User: My target is a bacterial toxin of the BrnT family. Where is my 83-residue minibinder expected to sit on it?

Target: MRYDFEWDPVKAKQNLRKHTISFQRAATIFRDPYMVSIFDEEHDETEERWVTIGIDEHHILLVVSHTFRQYSETTCTIRIISARKATTRERKQYEEGNS

Starting binder: GEERRRRIRAEVDAVLEALKQIDPAELVRNEREIRFLAQFRMSRILRRNGASLAEAIEIMRAYRPRMDRYFDRVFEAYRARRR

Structure prediction before any mutation:
């Protein structure tokens, strides 16, 4: 499975300014074998959105909002919308499910 | 394989069945959090059984209508009692 990452450059700049997390860094959570993906219920009306929680390349737990589109059995696209560090509650949830 | 898919199905079905053990008033009051936790558990089950991101998303899409229908039934029953 090939994951192609894309994003709006304006959103990426805003996210880096607001959260100090680049979308390049956010993309690395998708290598976490323990990452968890759930529907983003609040933004589902115009397009299907997901929230993925996973460990990035620096071993920091991130919460990444994104879309998902599969072109073929081997190729999909992930459009990153926002990324932030996980809250203490989200980290606890991730760690409990991970043991 | 077929054994893996059976295990995934059984474990994910158990997450949905566990929702039925929650007090309806709590389900109505805490819908968003309970949906979040159920989906979190489903996604964790899928990852532990080796599902790729794509496979996990497809399975969760297939299960979402069942969860939605259950919450709809709970909300309808709850409103009827308060009438």
């Amino acid at each position: 499975m090939r994951y192609d990452f894309e994003w709006d450059p304006v959103k990426a700049k805003q996210n880096l300014r607001k959260h100090t997390i680049s979308f390049q860094r956010a993309a690395t959570i998708f290598r976490d074998p323990y990452m968890v993906s759930i529907f983003d219920e609040e933004h589902d009306e115009t397009e299907e959105r997901w929230v993925t929680i996973g460990i990035d390349e620096h071993h920091i737990l991130l919460v990444v909002s994104h879309t998902f589109r599969q072109y073929s059995e081997t190729t999909c696209t992930i459009r990153i919308i926002s990324a932030r560090k996980a809250t203490t509650r989200e980290r606890k949830q991730y760690e409990e499910g991970n043991s | 394989g077929e054994e893996r898919r059976r295990r995934i199905r059984a474990e994910v079905d158990a997450v949905l069945e566990a929702l039925k053990q929650i007090d309806p008033a709590e389900l109505v009051r805490n819908e968003r959090e309970i949906r979040f936790l159920a989906q979190f558990r489903m996604s964790r089950i899928l990852r532990r059984n080796g599902a790729s991101l794509a496979e996990a998303i497809e399975i969760m899409r297939a299960y979402r209508p069942r969860m939605d229908r259950y919450f709809d039934r709970v909300f309808e029953a709850y409103r009827a009692r308060r009438r």

Expert: The binder's second and third helices lie across the target's strands, around V36, I38, F39, W50 and F68. They also reach an acidic target loop carrying E41 and E42, and a helix carrying R89 and Q93. All structures and binding outcomes here are computational estimates, not measurements.

User: One trial combines Q39K and R47Q in helix 2. Binder Q39 touches target I38 and hydrogen-bonds to E41 and the F39 backbone, while binder R47 meets target P33 and M35. What happens?

Expert: The pair comes out ahead in the prediction and becomes the parent sequence, on which further mutations are made. K39 forms a salt bridge with target E41, and Q47 trades target M35 for Y34. Lysine plausibly suits the acidic loop, but neither mutation can be credited alone.

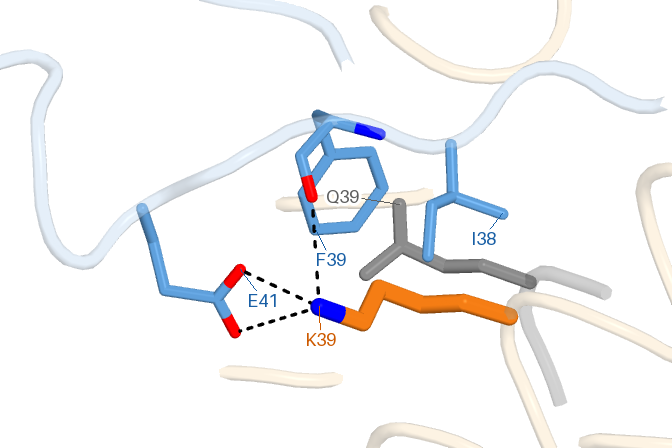
Q39K beside target I38, F39 and E41, with the old side chain gray, the new one orange and target residues blue. Here and below, any dashes link polar atoms that lie close in one sampled model; the text counts only contacts that most of the models share.

User: What about F40L? This helix 2 phenylalanine nestles among target V36, I53, Q93 and Y94.

Expert: The modelled interface deteriorates, so F40 stays. Leucine reaches only target V36 and Q93, and probably fills this largely hydrophobic patch less well than the ring.

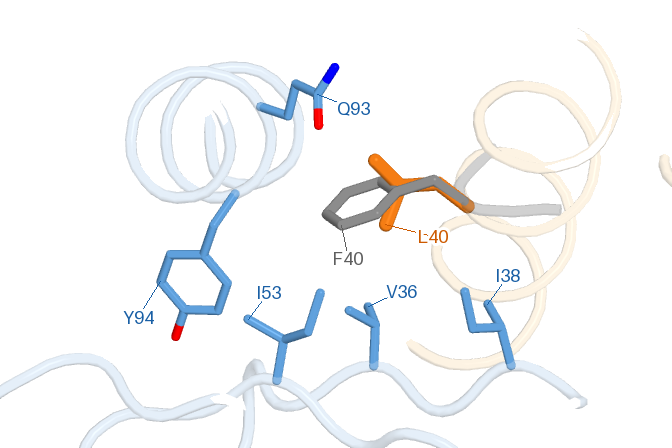
F40L among target V36, I38, I53, Q93 and Y94.

User: And R32N with R48W, in helix 2? R32 pairs with target E42, and R48 hydrogen-bonds to the target's G97 backbone.

Expert: By the model, this variant is far less likely to bind, and it is dropped. It has no reliable placement, so either lost charge or added bulk could be responsible.

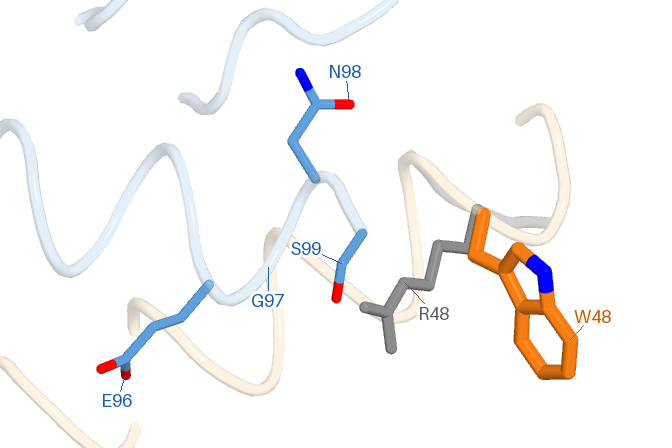
R48W, overlaid on the parent's pose, near target E96, G97, N98 and S99.

User: In helix 3, R64 lies against target F39 and E41 and salt-bridges to D44, while binder D72 has no consistent partner. How do R64V and D72A fare?

Expert: They fall far behind in the prediction and are discarded. The model cannot confidently dock the variant. I suspect the loss of R64, though this trial cannot separate the mutations.

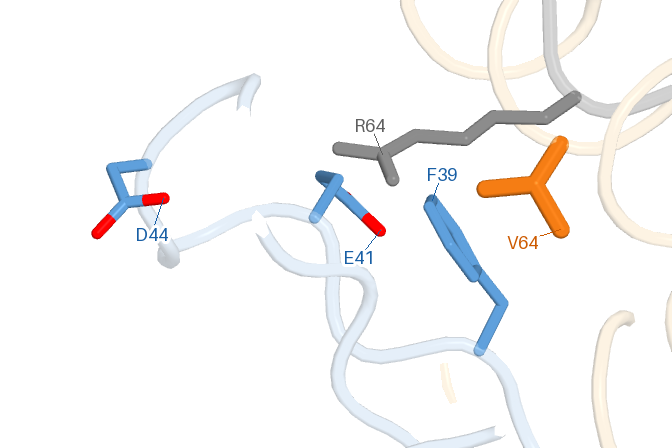
R64V beside target F39, E41 and D44.

User: What does A54V do? This helix 3 alanine touches target F68.

Expert: The predicted effect is strongly negative, so alanine remains. Valine keeps target F68 and adds M1, while binder Q47 loses its hydrogen bond to target P33. Crowding is possible, but these contacts do not explain so large a drop.

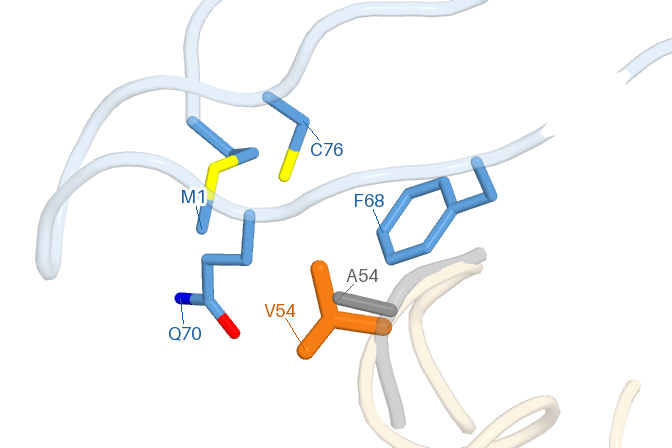
A54V near target M1, F68, Q70 and C76.

User: How about R32K, at the salt bridge to target E42?

Expert: The prediction is about level, and the parent sequence stands. Lysine keeps the bridge and rests against E42, suggesting that either positive side chain serves.

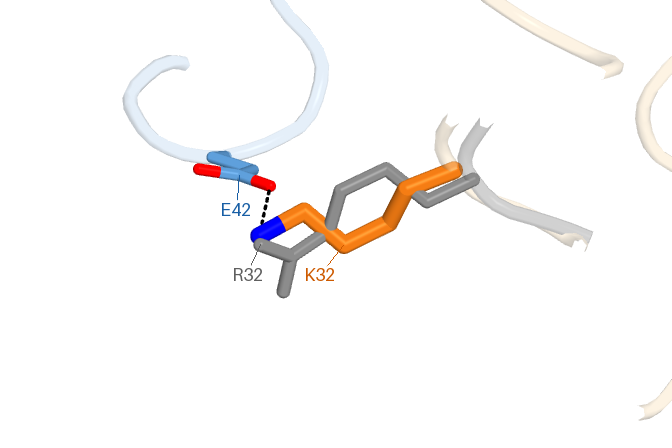
R32K facing target E42.

User: And R64V alone, replacing the arginine that meets target F39, E41 and D44?

Expert: The modelled interface deteriorates sharply, with no dependable pose, so R64 stays. This mutation does the damage even without D72A, probably because valine lacks the reach and charge to engage the acidic loop.

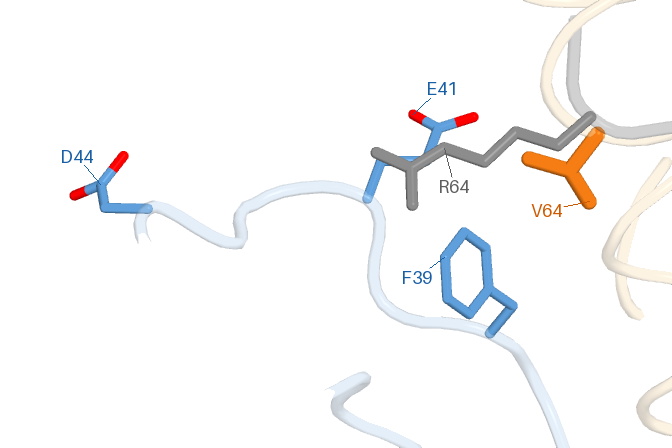
R64V with target F39, E41 and D44.

User: Binder Q47 hydrogen-bonds to the target's P33 backbone and touches Y34. What follows from Q47F?

Expert: It comes out behind in the prediction and is set aside. The ring lies along target M35, V36 and S37, while binder R64 loses its bridge to target D44. The new packing apparently fails to repay the lost polar contacts.

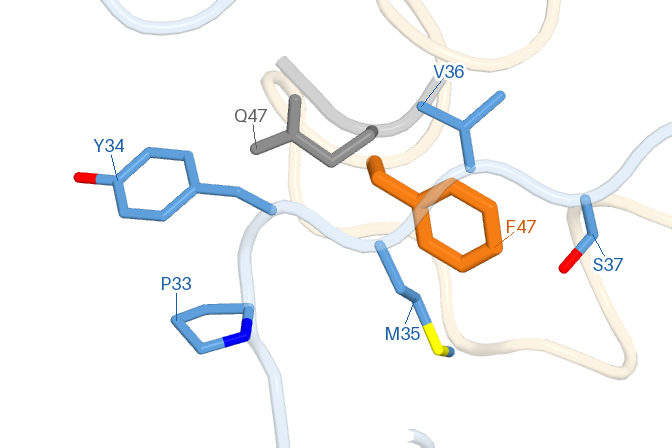
Q47F along target residues P33 through S37.

User: Suppose F40L is paired with M60L in helix 3. F40 contacts target V36, I53, Q93 and Y94, and M60 contacts target I38, F39 and W50.

Expert: Binding becomes much less likely, by the model, and neither mutation is kept. No trustworthy pose emerges. F40L alone is milder, so M60L seems to add harm, perhaps by disturbing a second hydrophobic patch.

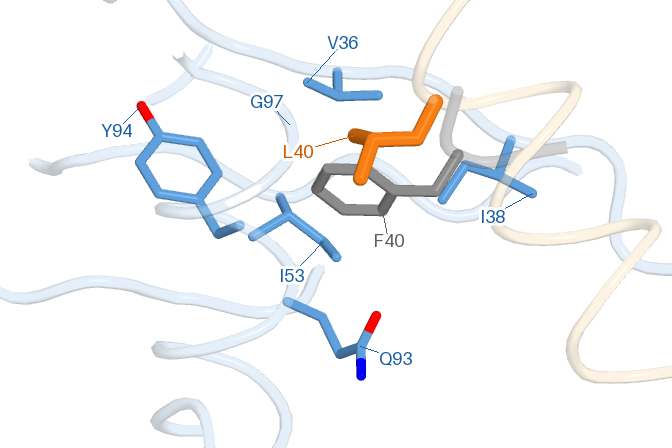
F40L amid target V36, I38, I53, Q93, Y94 and G97.

User: What about I57L in helix 3, where isoleucine rests on target W50 and F68?

Expert: The predicted effect is heavily negative, leaving I57 in place. The binder cannot be positioned with confidence. Leucine's different branching may fit poorly in this parent, but there are no contacts to confirm that.

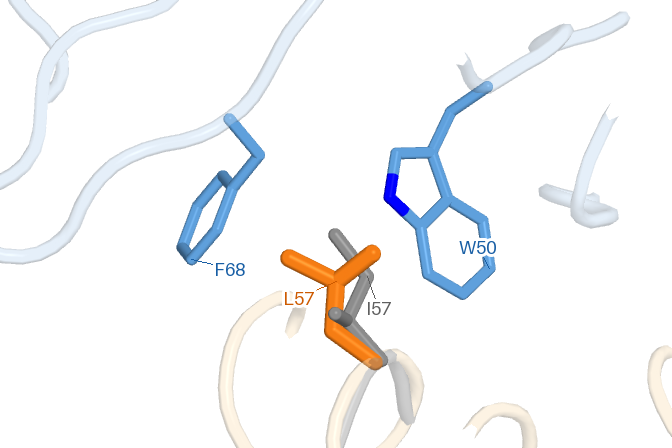
I57L, overlaid on the parent's pose, beside target W50 and F68.

User: In helix 2, R44 hydrogen-bonds to the target backbone at Y34 and Y94 and touches G97. How does R44Q do?

Expert: The modelled interface improves, making this the parent sequence. Q44 touches target V36 and hydrogen-bonds to both the backbone and side chain of Q93. The pose shifts: binder F36 gains target V51 and I53, and binder E26 pairs with target R89, while binder R32 and R35 lose their salt bridges. The shorter side chain may let helix 2 settle better against the hydrophobic strands.

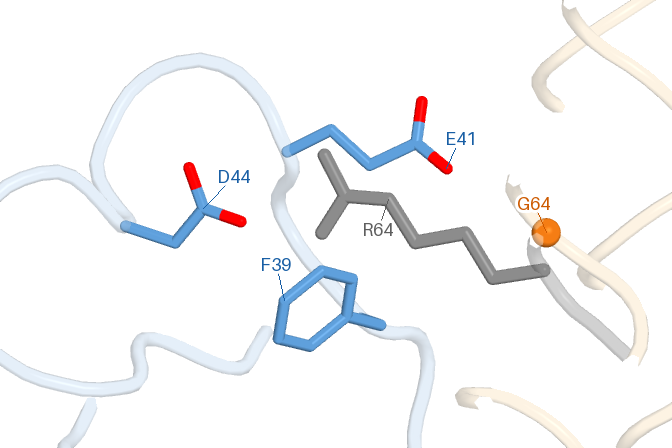
R64G is not the mutation drawn here.

Expert: A correction on order: the trial of R64G comes before R44Q, on the earlier parent sequence, where binder R64 meets target F39, E41 and D44. It comes out far behind in the prediction, has no credible pose and is dropped. Like valine, glycine gives up reach and charge, the likely cause. R44Q then follows as described and is carried forward.

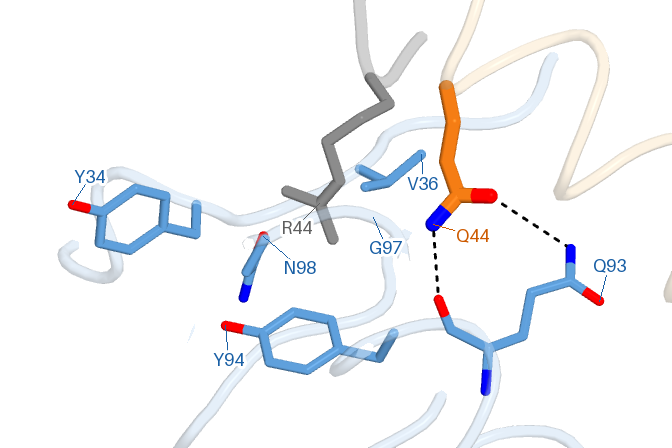
R44Q among target Y34, V36, Q93, Y94, G97 and N98.

User: What about Q44Y with I57V? Q44 meets target V36 and Q93, and I57 now sits on target F39 and W50.

Expert: The pair lands far behind in the prediction and is rejected. Without a reliable pose, the cause is uncertain: tyrosine may be too bulky, valine too short, or both.

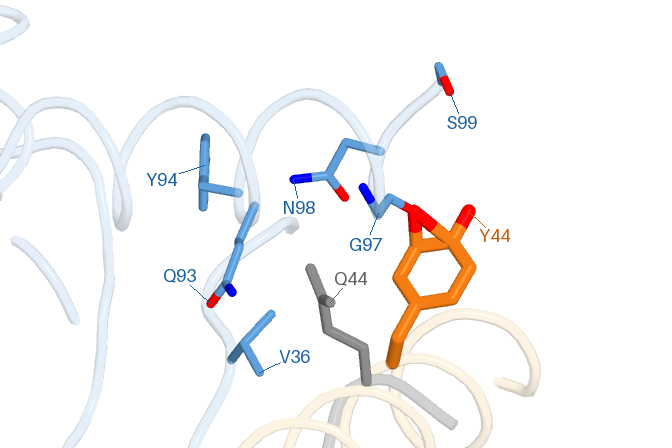
Q44Y near target V36, Q93, Y94 and G97.

User: And L53R in helix 3? The leucine leans on target W50 and F68.

Expert: The predicted effect is positive, and R53 joins the parent sequence. It keeps both aromatic contacts, adding a salt bridge to target E48 and a hydrogen bond to Q70. Its long stem probably stands in for leucine while its tip reaches polar neighbours.

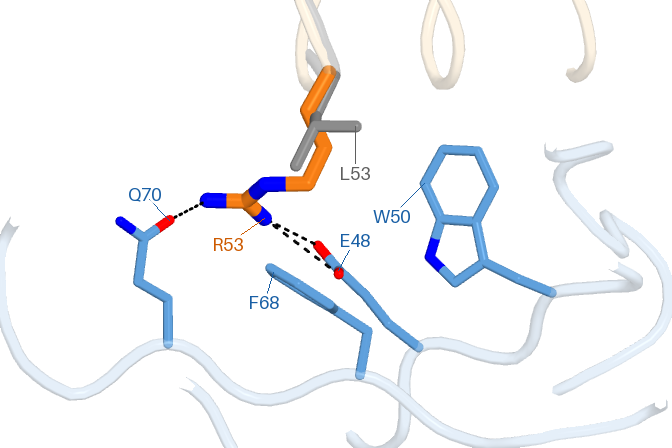
L53R with target E48, W50, F68 and Q70.

User: In helix 2, L37 touches target R89 and E90, and its backbone hydrogen-bonds to Q93. What does L37P do?

Expert: This variant is less likely to bind, by the model, so leucine stays. Only the backbone bond survives there, and binder E26 and E33 lose their bridges to target R89. Proline may distort the helix as well as removing packing.

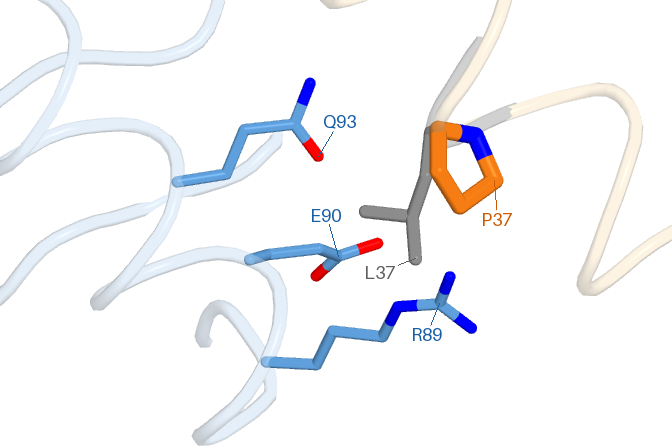
L37P beside target R89, E90 and Q93.

User: How about I57K, with the isoleucine now against target F39, E48 and W50?

Expert: The predicted effect is roughly neutral, and I57 is retained. Lysine keeps those contacts and forms a salt bridge with target E48, perhaps offsetting the cost of partly burying a charge. The parent has changed since I57L, so those trials are not directly comparable.

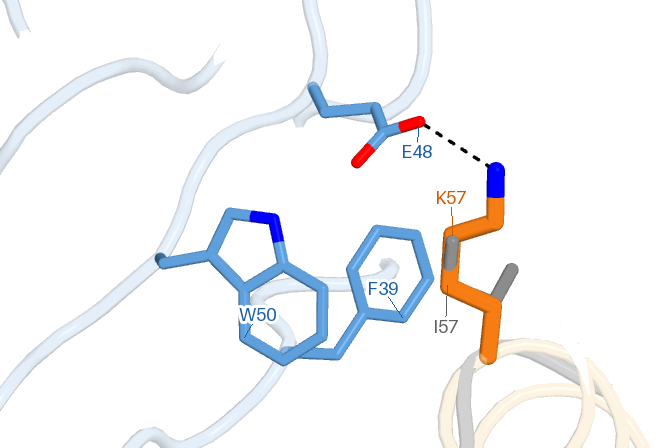
I57K against target F39, E48 and W50.

User: And F36S? This helix 2 ring contacts target I38, V51, I53 and E90.

Expert: It trails the parent sequence in the prediction and is dropped. Serine makes no lasting target contact, presumably being too small and polar to cover that surface.

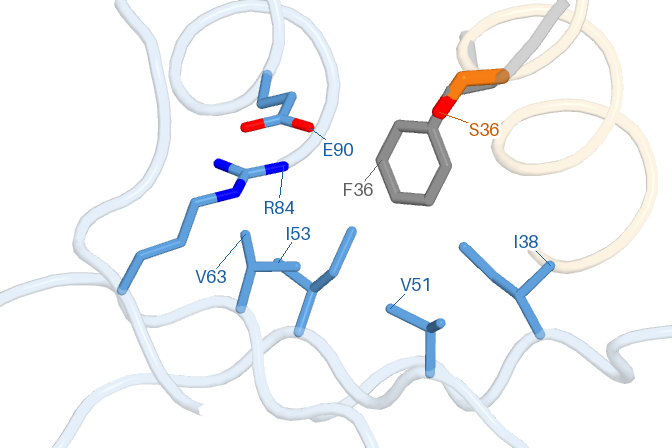
F36S near target I38, V51, I53, V63, R84 and E90.

User: E33 in helix 2 forms a salt bridge with target R89. What happens with E33R?

Expert: The prediction hardly moves, and E33 stays. The new arginine sits near the like charge of target R89, so this bridge seems dispensable, perhaps because water screens the charges.

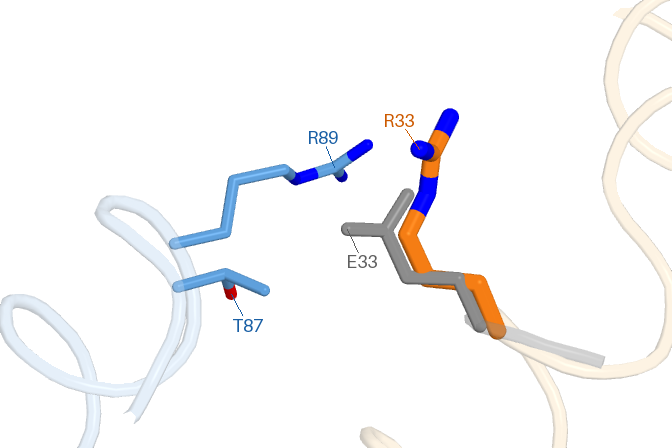
E33R near target T87 and R89.

User: What about L37I, at the leucine that meets target R89, E90 and Q93?

Expert: It is about as likely to bind, by the model, and the parent sequence is unchanged. Isoleucine loses the backbone bond to target Q93 but still rests on R89 and E90, which appears to suffice.

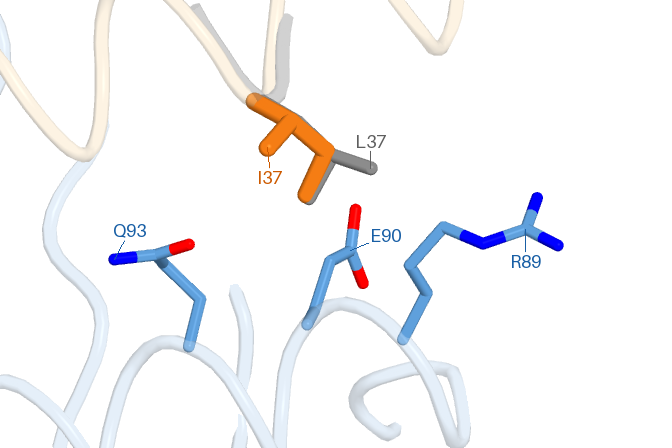
L37I beside target R89, E90 and Q93.

User: Which design is best overall?

Expert: The one carrying Q39K, R44Q, R47Q and L53R. It comes out far ahead of the start in the prediction, with a confidently modelled interface.

Final binder: GEERRRRIRAEVDAVLEALKQIDPAELVRNEREIRFLAKFRMSQILQRNGASRAEAIEIMRAYRPRMDRYFDRVFEAYRARRR

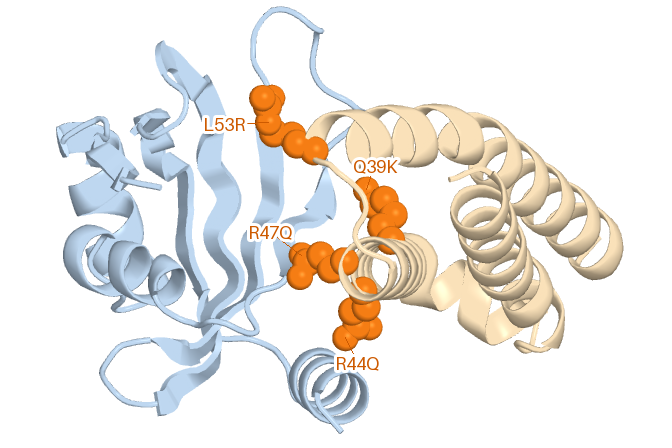
The final complex, with the target pale blue, the binder pale orange and side chains changed from the start as orange spheres.

User: What does this target want from a binder?

Expert: The predictions favor large hydrophobic rings at binder positions 36 and 40, covering target V36, I38, V51 and I53. In helix 3, they favor keeping binder A54 small and probably retaining M60, with isoleucine or, in the later parent, lysine at 57.

Around that core, they favor long, positive side chains facing the target's acidic residues: binder R64 by the E41 loop and R53 by E48. Glutamine suits binder position 44, opposite target Q93, while the gain from K39 and Q47 is seen only as a pair. Binder position 33 tolerates charge reversal, and 37 accepts leucine or isoleucine.

In the binder, the predictions argue against shrinking F36, F40 or R64, and against proline at 37, phenylalanine at 47, valine at 54 and leucine at 57.